# Nanobody edits against a Rathayibacter VbhA domain protein

The target is an antitoxin VbhA domain-containing protein from Rathayibacter.

Target sequence: MSFNSRRWQVRTIVARVQATAAVGTAGLDTAARADRKLEILRIADGVDAGRVSNDEAVAAFERLAEELRPHSEGSLGSAGC

Starting nanobody, numbered sequentially along the chain: QVQLQESGGGLVQAGGSLRLSCAASGRTSSIVLVGWFRKAPGKEREFVAAISLLEDIIYYADSVKGRFAFSRDNAKNTVYLQMNSLKPEDTAVYYCVALVNLLDPGGRQEFPVYWGQGTQVTVSS

Predicted structure:
């Protein structure tokens, strides 16, 4: 399978790396961490295949990273916003 | 709190080769992505190549794939860009860039970007 770097804009690469860092840092058990890594790979496969635009991929990676951010006690109170 | 020092730029004939180096110092264990951008006069800054240290994946811009090779020496906290088959359109200032994973005491992650000062590459026809 040939690598198609035209589909990967710099901002998309950065967003993927940020999401990967968030998964590695978050307080997740083994199964939850594996699920999040698979989600990153699924988004990346969509970019490689042309099914997911750079805008869509950045949004998805950023949403994943935000869902995994540690929260200070009493900040938002809900992860679902 | 990461410092980047580029070296290896210069003047070279078309078809020639150069190797750029970028030495990182400071909190280098926090670097998650390191790579190269270039800026030519009258053009926007252009991505060249980068390595994700978390995924161990190297990314290349289409314009340089097959001609440029990224490598690293972890013992020296240094990355290299081997530039072969150089063309006049490769003329630019090349910047080393690092993305850092910074975790605040409150558990908030931030990803600051650090830039080197740049090294000039000039390819004569």
């Amino acid at each position: 399978m040939s690598f198609n770097s035209r589909r990967w804009q710099v901002r998309t690469i950065v967003a993927r790396v940020q999401a990967t860092a968030a998964v590695g840092t978050a307080g997740l058990d083994t199964a939850a961490r594996a699920d999040r890594k698979l989600e990153i790979l699924r988004i990346a496969d969509g970019v490689d295949a042309g099914r997911v635009s750079n805008d869509e991929a950045v949004a998805a990676f950023e949403r994943l990273a935000e869902e995994l951010r540690p929260h200070s006690e009493g900040s938002l109170g809900s992860a679902g916003c | 709190q990461v410092q980047l020092q580029e070296s290896g730029g210069g003047l070279v004939q078309a078809g020639g080769s150069l190797r750029l180096s970028c030495a990182a110092s400071g909190r280098t264990s926090s670097i998650v992505l390191v790579g190269w951008f270039r800026k030519a006069p009258g053009k926007e800054r252009e991505f060249v190549a980068a390595i994700s240290l978390l995924e161990d994946i190297i990314y290349y811009a289409d314009s340089v794939k097959g001609r440029f090779a990224f490598s690293r020496d972890n013992a020296k906290n240094t990355v290299y860009l081997q530039m072969n088959s150089l063309k006049p359109e490769d003329t630019a200032v090349y910047y080393c860039v690092a993305l850092v994973n910074l975790l605040d005491p409150g558990g908030r992650q931030e990803f600051p970007v650090y830039w080197g000062q740049g090294t000039q590459v000039t390819v004569s026809s």

All structures and binding outcomes here come from computation, not from experiment.

## Step 1: L103I

L103I, in CDR3, scores far below the starting design, which remains the baseline. L103 has no stable contact with the target, and the variant cannot be placed on the target reliably. Isoleucine branches closer to the backbone and may change the loop's shape, but the contacts do not explain so large a drop.

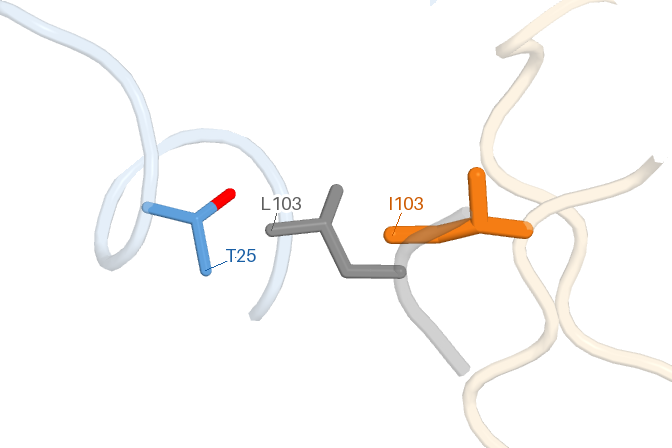
L103I near target T25, with the old side chain in gray, the new one in orange and the target in blue. These views use one predicted model apiece and draw its polar contacts as dashes; the text counts only contacts that most of the models share.

## Step 2: V32L + S52G + G107N

V32L + S52G + G107N is a far poorer predicted binder than the baseline and is dropped. Before the edits, V32 in CDR1 rests against target V17, S52 in CDR2 grazes the same residue, and G107 in CDR3 brushes target P70. The variant has no dependable binding mode, so the loss cannot be traced to any one edit.

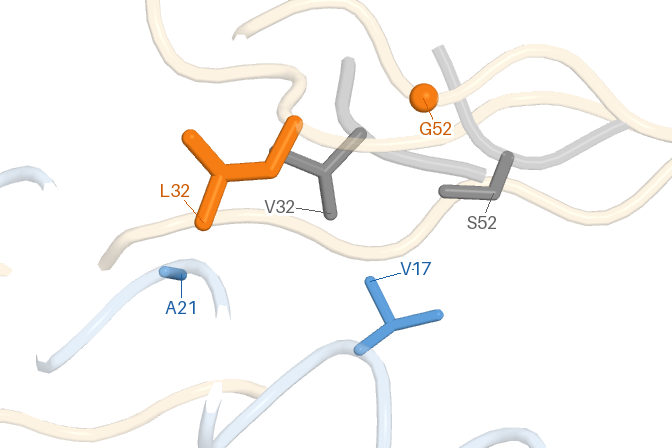
V32L and S52G with target V17 and A21.

## Step 3: L99Y + N101L + G107T

L99Y + N101L + G107T, all in CDR3, outperforms the baseline in silico and replaces it. L99 only skims target V14, V17 and Q18, whereas Y99 settles against V14. L101 keeps the asparagine's light contact with target A21 but not with T25, and T107 grazes target R69 instead of P70. An aromatic ring covering a hydrophobic helix residue is a plausible source of the gain, though this step does not separate the edits.

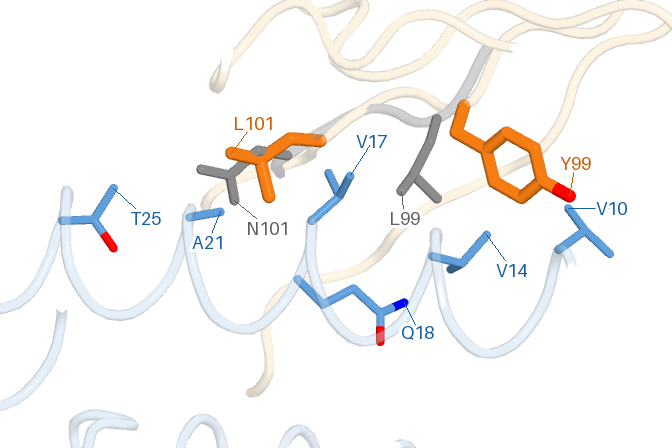
L99Y and N101L with target V10, V14, V17, Q18, A21 and T25.

## Step 4: V32I + Y99F + T107E

With V32I + Y99F + T107E, the design scores far below the baseline, and none of the edits is kept. The baseline has V32 against target V17, Y99 against target V14 and T107 just reaching target R69. Glutamate could in principle pair with that arginine, but the variant yields no trustworthy complex. The added charge, the lost hydroxyl and the extra bulk at 32 all remain possible causes.

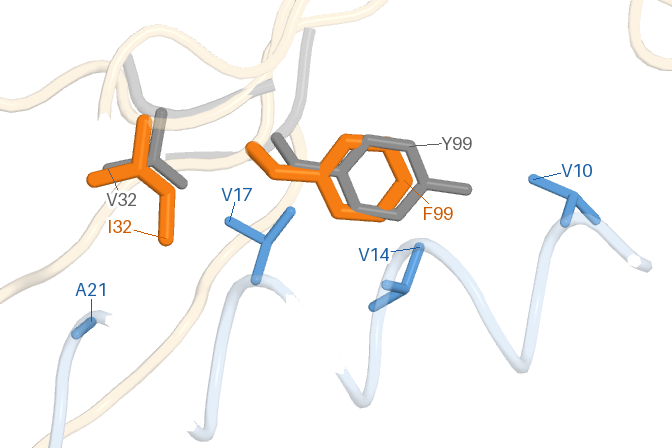
Y99F and V32I with target V10, V14, V17 and A21.

## Step 5: L33Y + L103M + F111Y

L33Y + L103M + F111Y underperforms the baseline in silico by a wide margin and is discarded. Each edit replaces a packing residue: L33 meets target I13, L103 now meets target T25, and F111 meets target Q18. The variant's placement is too uncertain to give new contacts. Tyrosine may suit the space at 33 less well than leucine, but that is an inference.

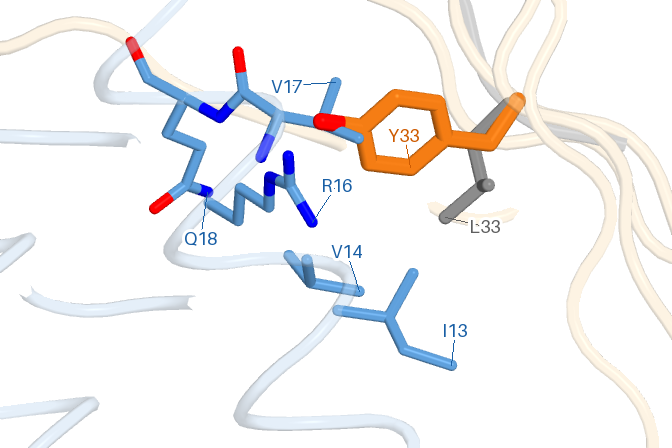
L33Y, with the variant laid onto the earlier design's pose, beside target I13, V14, R16, V17 and Q18.

## Step 6: L54V + I57Y + L101F

L54V + I57Y + L101F gives a poorer predicted binder, so the baseline stands. In CDR2, the shorter V54 contacts target T20 instead of A21, and Y57 loses the isoleucine's faint contact with target R16. F101 spreads over target A21, A22 and T25.

Elsewhere, binder D62 gains a hydrogen bond to target S5, and T107 gains a backbone hydrogen bond to target R69 and packing against H71. However, L33 leaves target I13, and Y59 loses both its packing against target W8 and its hydrogen bond to R16. These losses may outweigh the new contacts.

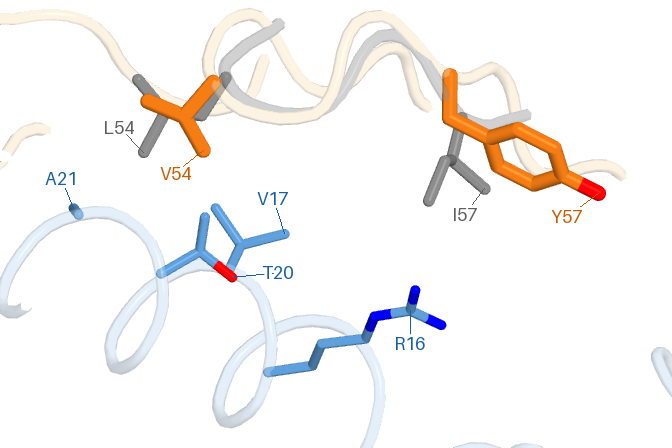
L54V and I57Y with target R16, V17, T20 and A21.

## Step 7: E55R + Y59F + T107L

E55R + Y59F + T107L scores far below the baseline and is not carried forward. In the baseline, E55 lies against target R16 and T20, forming a salt bridge with the first and a hydrogen bond with the second. Y59 also hydrogen-bonds to R16 while contacting target W8 and I13, and T107 only grazes target R69. No reliable complex emerges for the variant. A likely contributor is the charge reversal at 55, which would put a positive side chain beside R16.

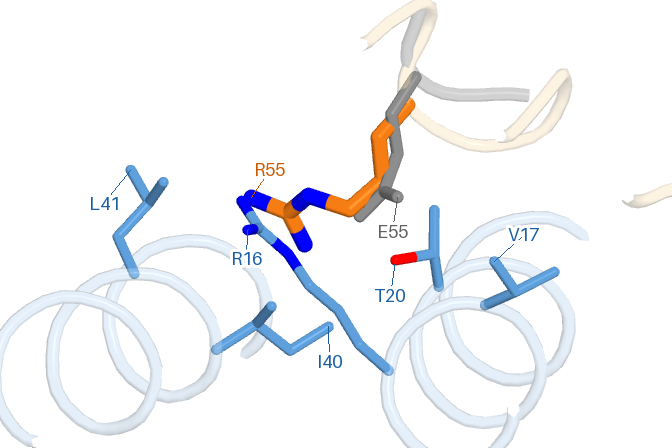
E55R, with the variant superposed on the earlier design's pose, near target R16, V17, T20, I40 and L41.

## Step 8: L33Q + E55R + Y59L

Predicted binding is far poorer with L33Q + E55R + Y59L, and the baseline is unchanged. Glutamine puts a polar group where L33 meets target I13, and leucine removes the ring and hydroxyl that Y59 offers target W8, I13 and R16. The variant cannot be positioned with confidence. Sharing E55R with step 7 adds to the suspicion that the salt bridge to R16 matters, although neither step isolates it.

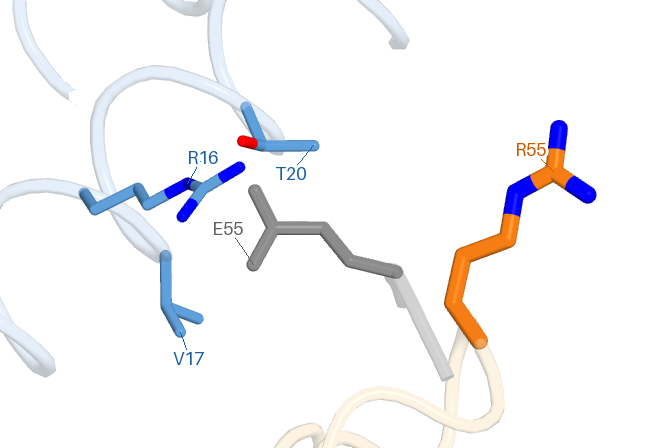
E55R, with the variant laid onto the earlier design's pose, beside target R16, V17 and T20.

## Step 9: V32L + S52A

V32L + S52A scores about level with the baseline and is not adopted. L32 keeps the valine's contact with target V17 and extends to A21, while A52 grazes V17 just as serine does. The extra hydrophobic reach brings no net benefit. Leucine at 32 is tolerated here, which cautions against blaming it alone for step 2.

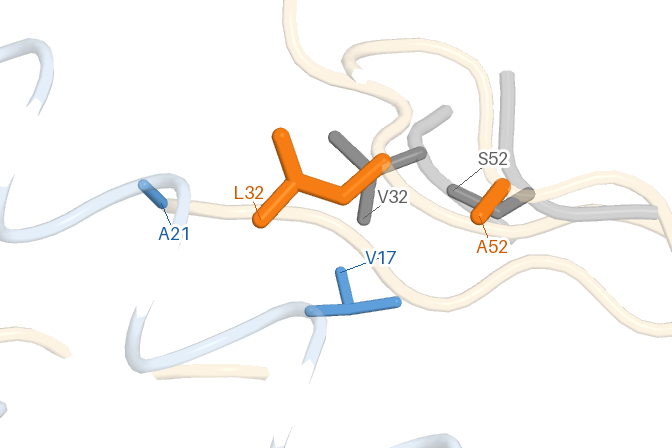
V32L and S52A with target V17 and A21.

## Step 10: T107G

T107G, a return to the starting residue, is a better predicted binder and becomes the baseline. Position 107 merely trades a glancing contact with target R69 for one with P70. The larger change is at binder Q109, which gains packing against target A21 and A22 and a hydrogen bond to the A21 backbone. Glycine's flexibility may let CDR3 settle closer to the helix. This result also assigns the gain in step 3 to L99Y + N101L as a pair.

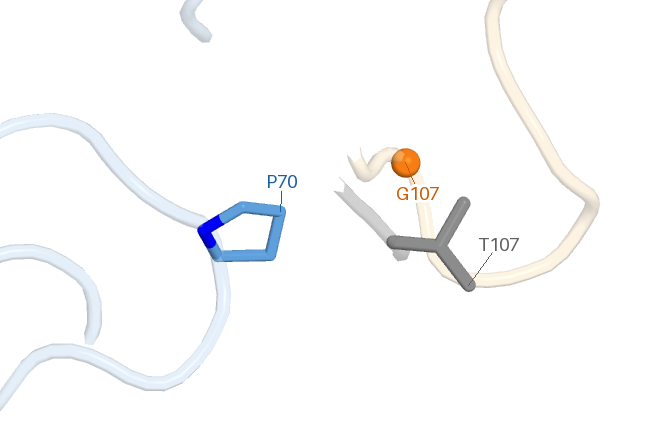
T107G near target P70, with the old binder laid onto the new pose.

## Step 11: Y59W + Q109P

Y59W + Q109P scores above the baseline, and both edits are carried forward. W59 gives up the tyrosine's hydrogen bond to target R16 but lays its larger ring against W8, I13 and R16. P109 loses the glutamine's packing and its hydrogen bonds to target A21 and T25, and only brushes T25 and R69. Binder R108 gains packing against target R69, while E55 loses packing against R16 but retains the salt bridge.

Broader aromatic coverage, a stiffer CDR3 or both may repay the lost hydrogen bonds. Neither edit is tested alone.

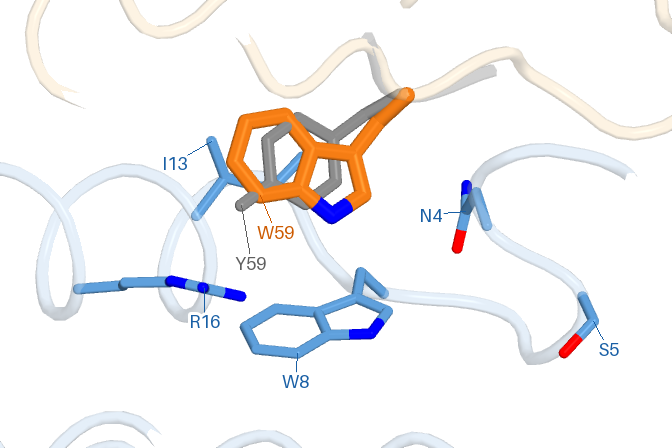
Y59W with target N4, S5, W8, I13 and R16.

## Step 12: I57L + L103V

I57L + L103V underperforms the baseline in silico and is set aside. Position 57 stays peripheral, adding a faint contact with target M1 to the one with R16. L103 rests on target T25, but the shorter V103 has no consistent partner. That loss may explain the decline, which occurs despite a new backbone hydrogen bond between binder Y60 and target S5. As in step 1, a β-branched residue at 103 may also suit the loop poorly.

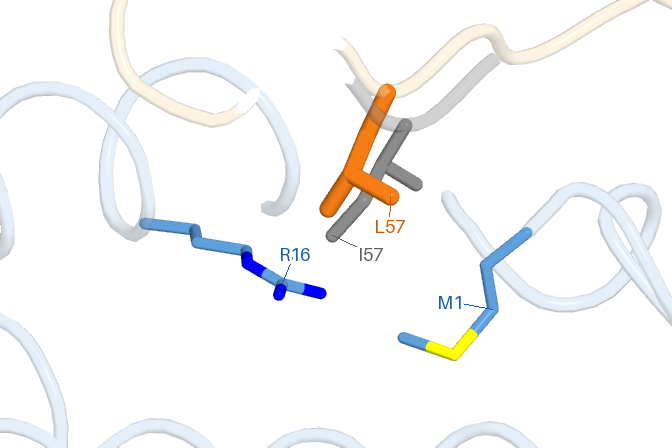
I57L with target M1 and R16.

## Step 13: I58L

I58L leaves predicted binding about the same, and the baseline keeps its isoleucine. I58 has no lasting contact with the target, and L58 only just reaches target F3. Exchanging similar side chains at the edge of the interface appears to matter little.

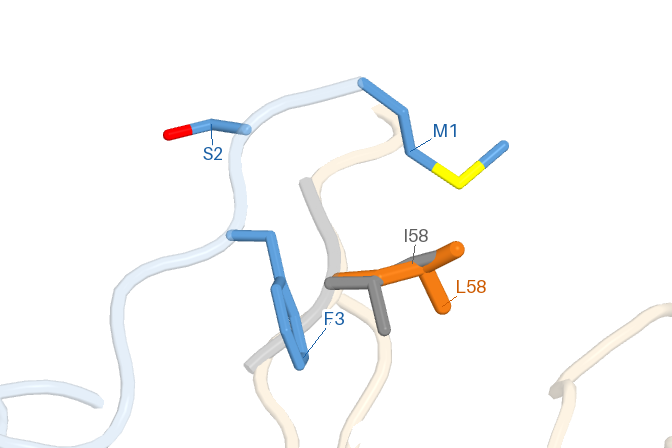
I58L with target M1, S2 and F3.

## Step 14: Y99Q

Y99Q scores below the baseline, so tyrosine stays. Y99 sits firmly against target V14, whereas Q99 makes only slight contact with V14 and Q18. This single edit shows that the side chain at 99 matters to the prediction. A flexible, polar amide probably covers the valine less well than a broad ring.

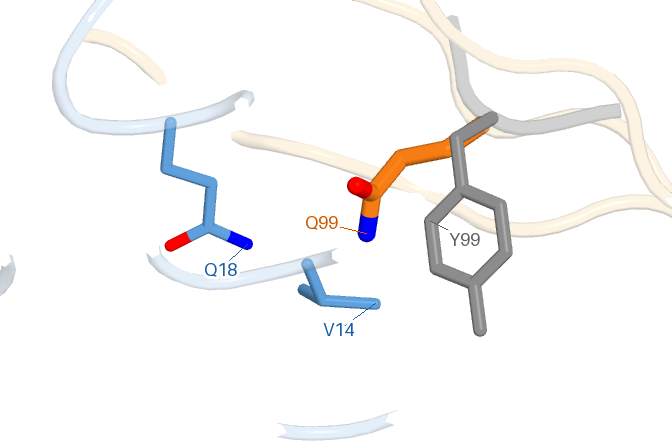
Y99Q with target V14 and Q18.

## Step 15: L33Y + L54I + F111W

L33Y + L54I + F111W is a far poorer predicted binder than the baseline and is dropped. L33 contacts target I13, V14 and V17, while Y33 loses V14. I54 adds target V17 to the leucine's T20 and A21, and W111 meets target Q18 and A21 as phenylalanine does. These modest shifts do not explain the size of the fall. L33Y also appears in step 5, making it a suspect, but it is never tested alone.

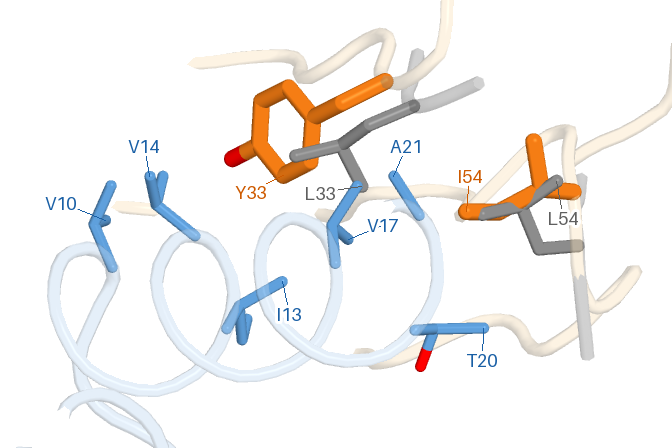
L33Y and L54I with target V10, I13, V14, V17, T20 and A21.

## Step 16: I58F + G106S

I58F + G106S roughly matches the baseline in silico and is not kept. Neither isoleucine nor phenylalanine at 58 engages the target steadily, and S106 grazes target P70 as glycine does. Both positions seem tolerant, probably because they contribute so little contact.

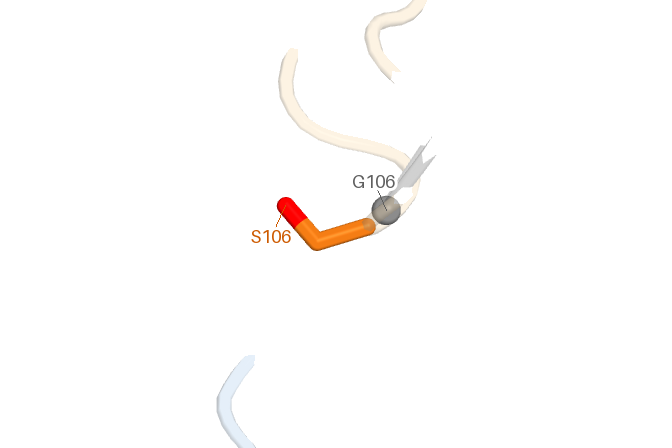
G106S, with no target residue close enough to be drawn.

## Final design: Y59W + L99Y + N101L + Q109P

The best design is the baseline from step 11. It scores far above the starting nanobody, and its interface is predicted with confidence.

Final sequence: QVQLQESGGGLVQAGGSLRLSCAASGRTSSIVLVGWFRKAPGKEREFVAAISLLEDIIWYADSVKGRFAFSRDNAKNTVYLQMNSLKPEDTAVYYCVAYVLLLDPGGRPEFPVYWGQGTQVTVSS

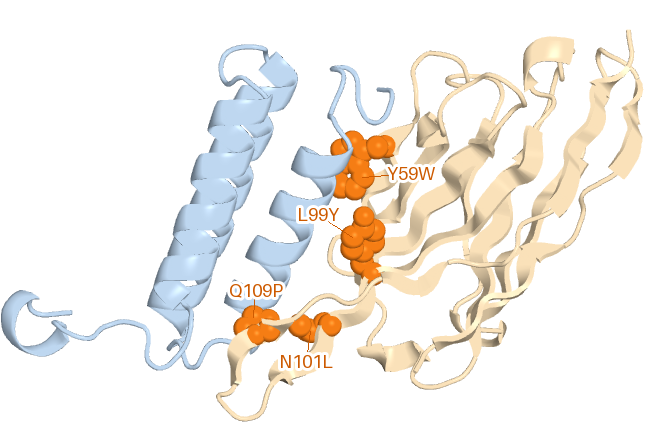
The whole final complex, with the target in pale blue, the binder in pale orange and side chains that differ from the start as orange spheres.

## What this target wants from a binder

The predictions favor hydrophobic coverage of the target's helical surface from V10 to T25. Binder framework residues F37 and F47 cover target V10, while aliphatic V32 and L33 meet target V17, with L33 also reaching I13 and V14. Farther along, binder L54, L101 and F111 gather around target A21, and L103 rests on T25.

Aromatic rings are favored at binder 99, over target V14, and at 59, against target W8, I13 and R16. An acidic residue at 55 complements R16 and hydrogen-bonds to target T20. In CDR3, glycine is preferred to threonine at 107, and proline at 109 scores well together with W59.

The predictions disfavor glutamine at 99 and isoleucine at 103. Evidence from combined edits also argues, less firmly, against arginine at 55, tyrosine at 33 and valine at 103. Binder positions 58 and 106 accept the substitutions tried but offer no predicted gain.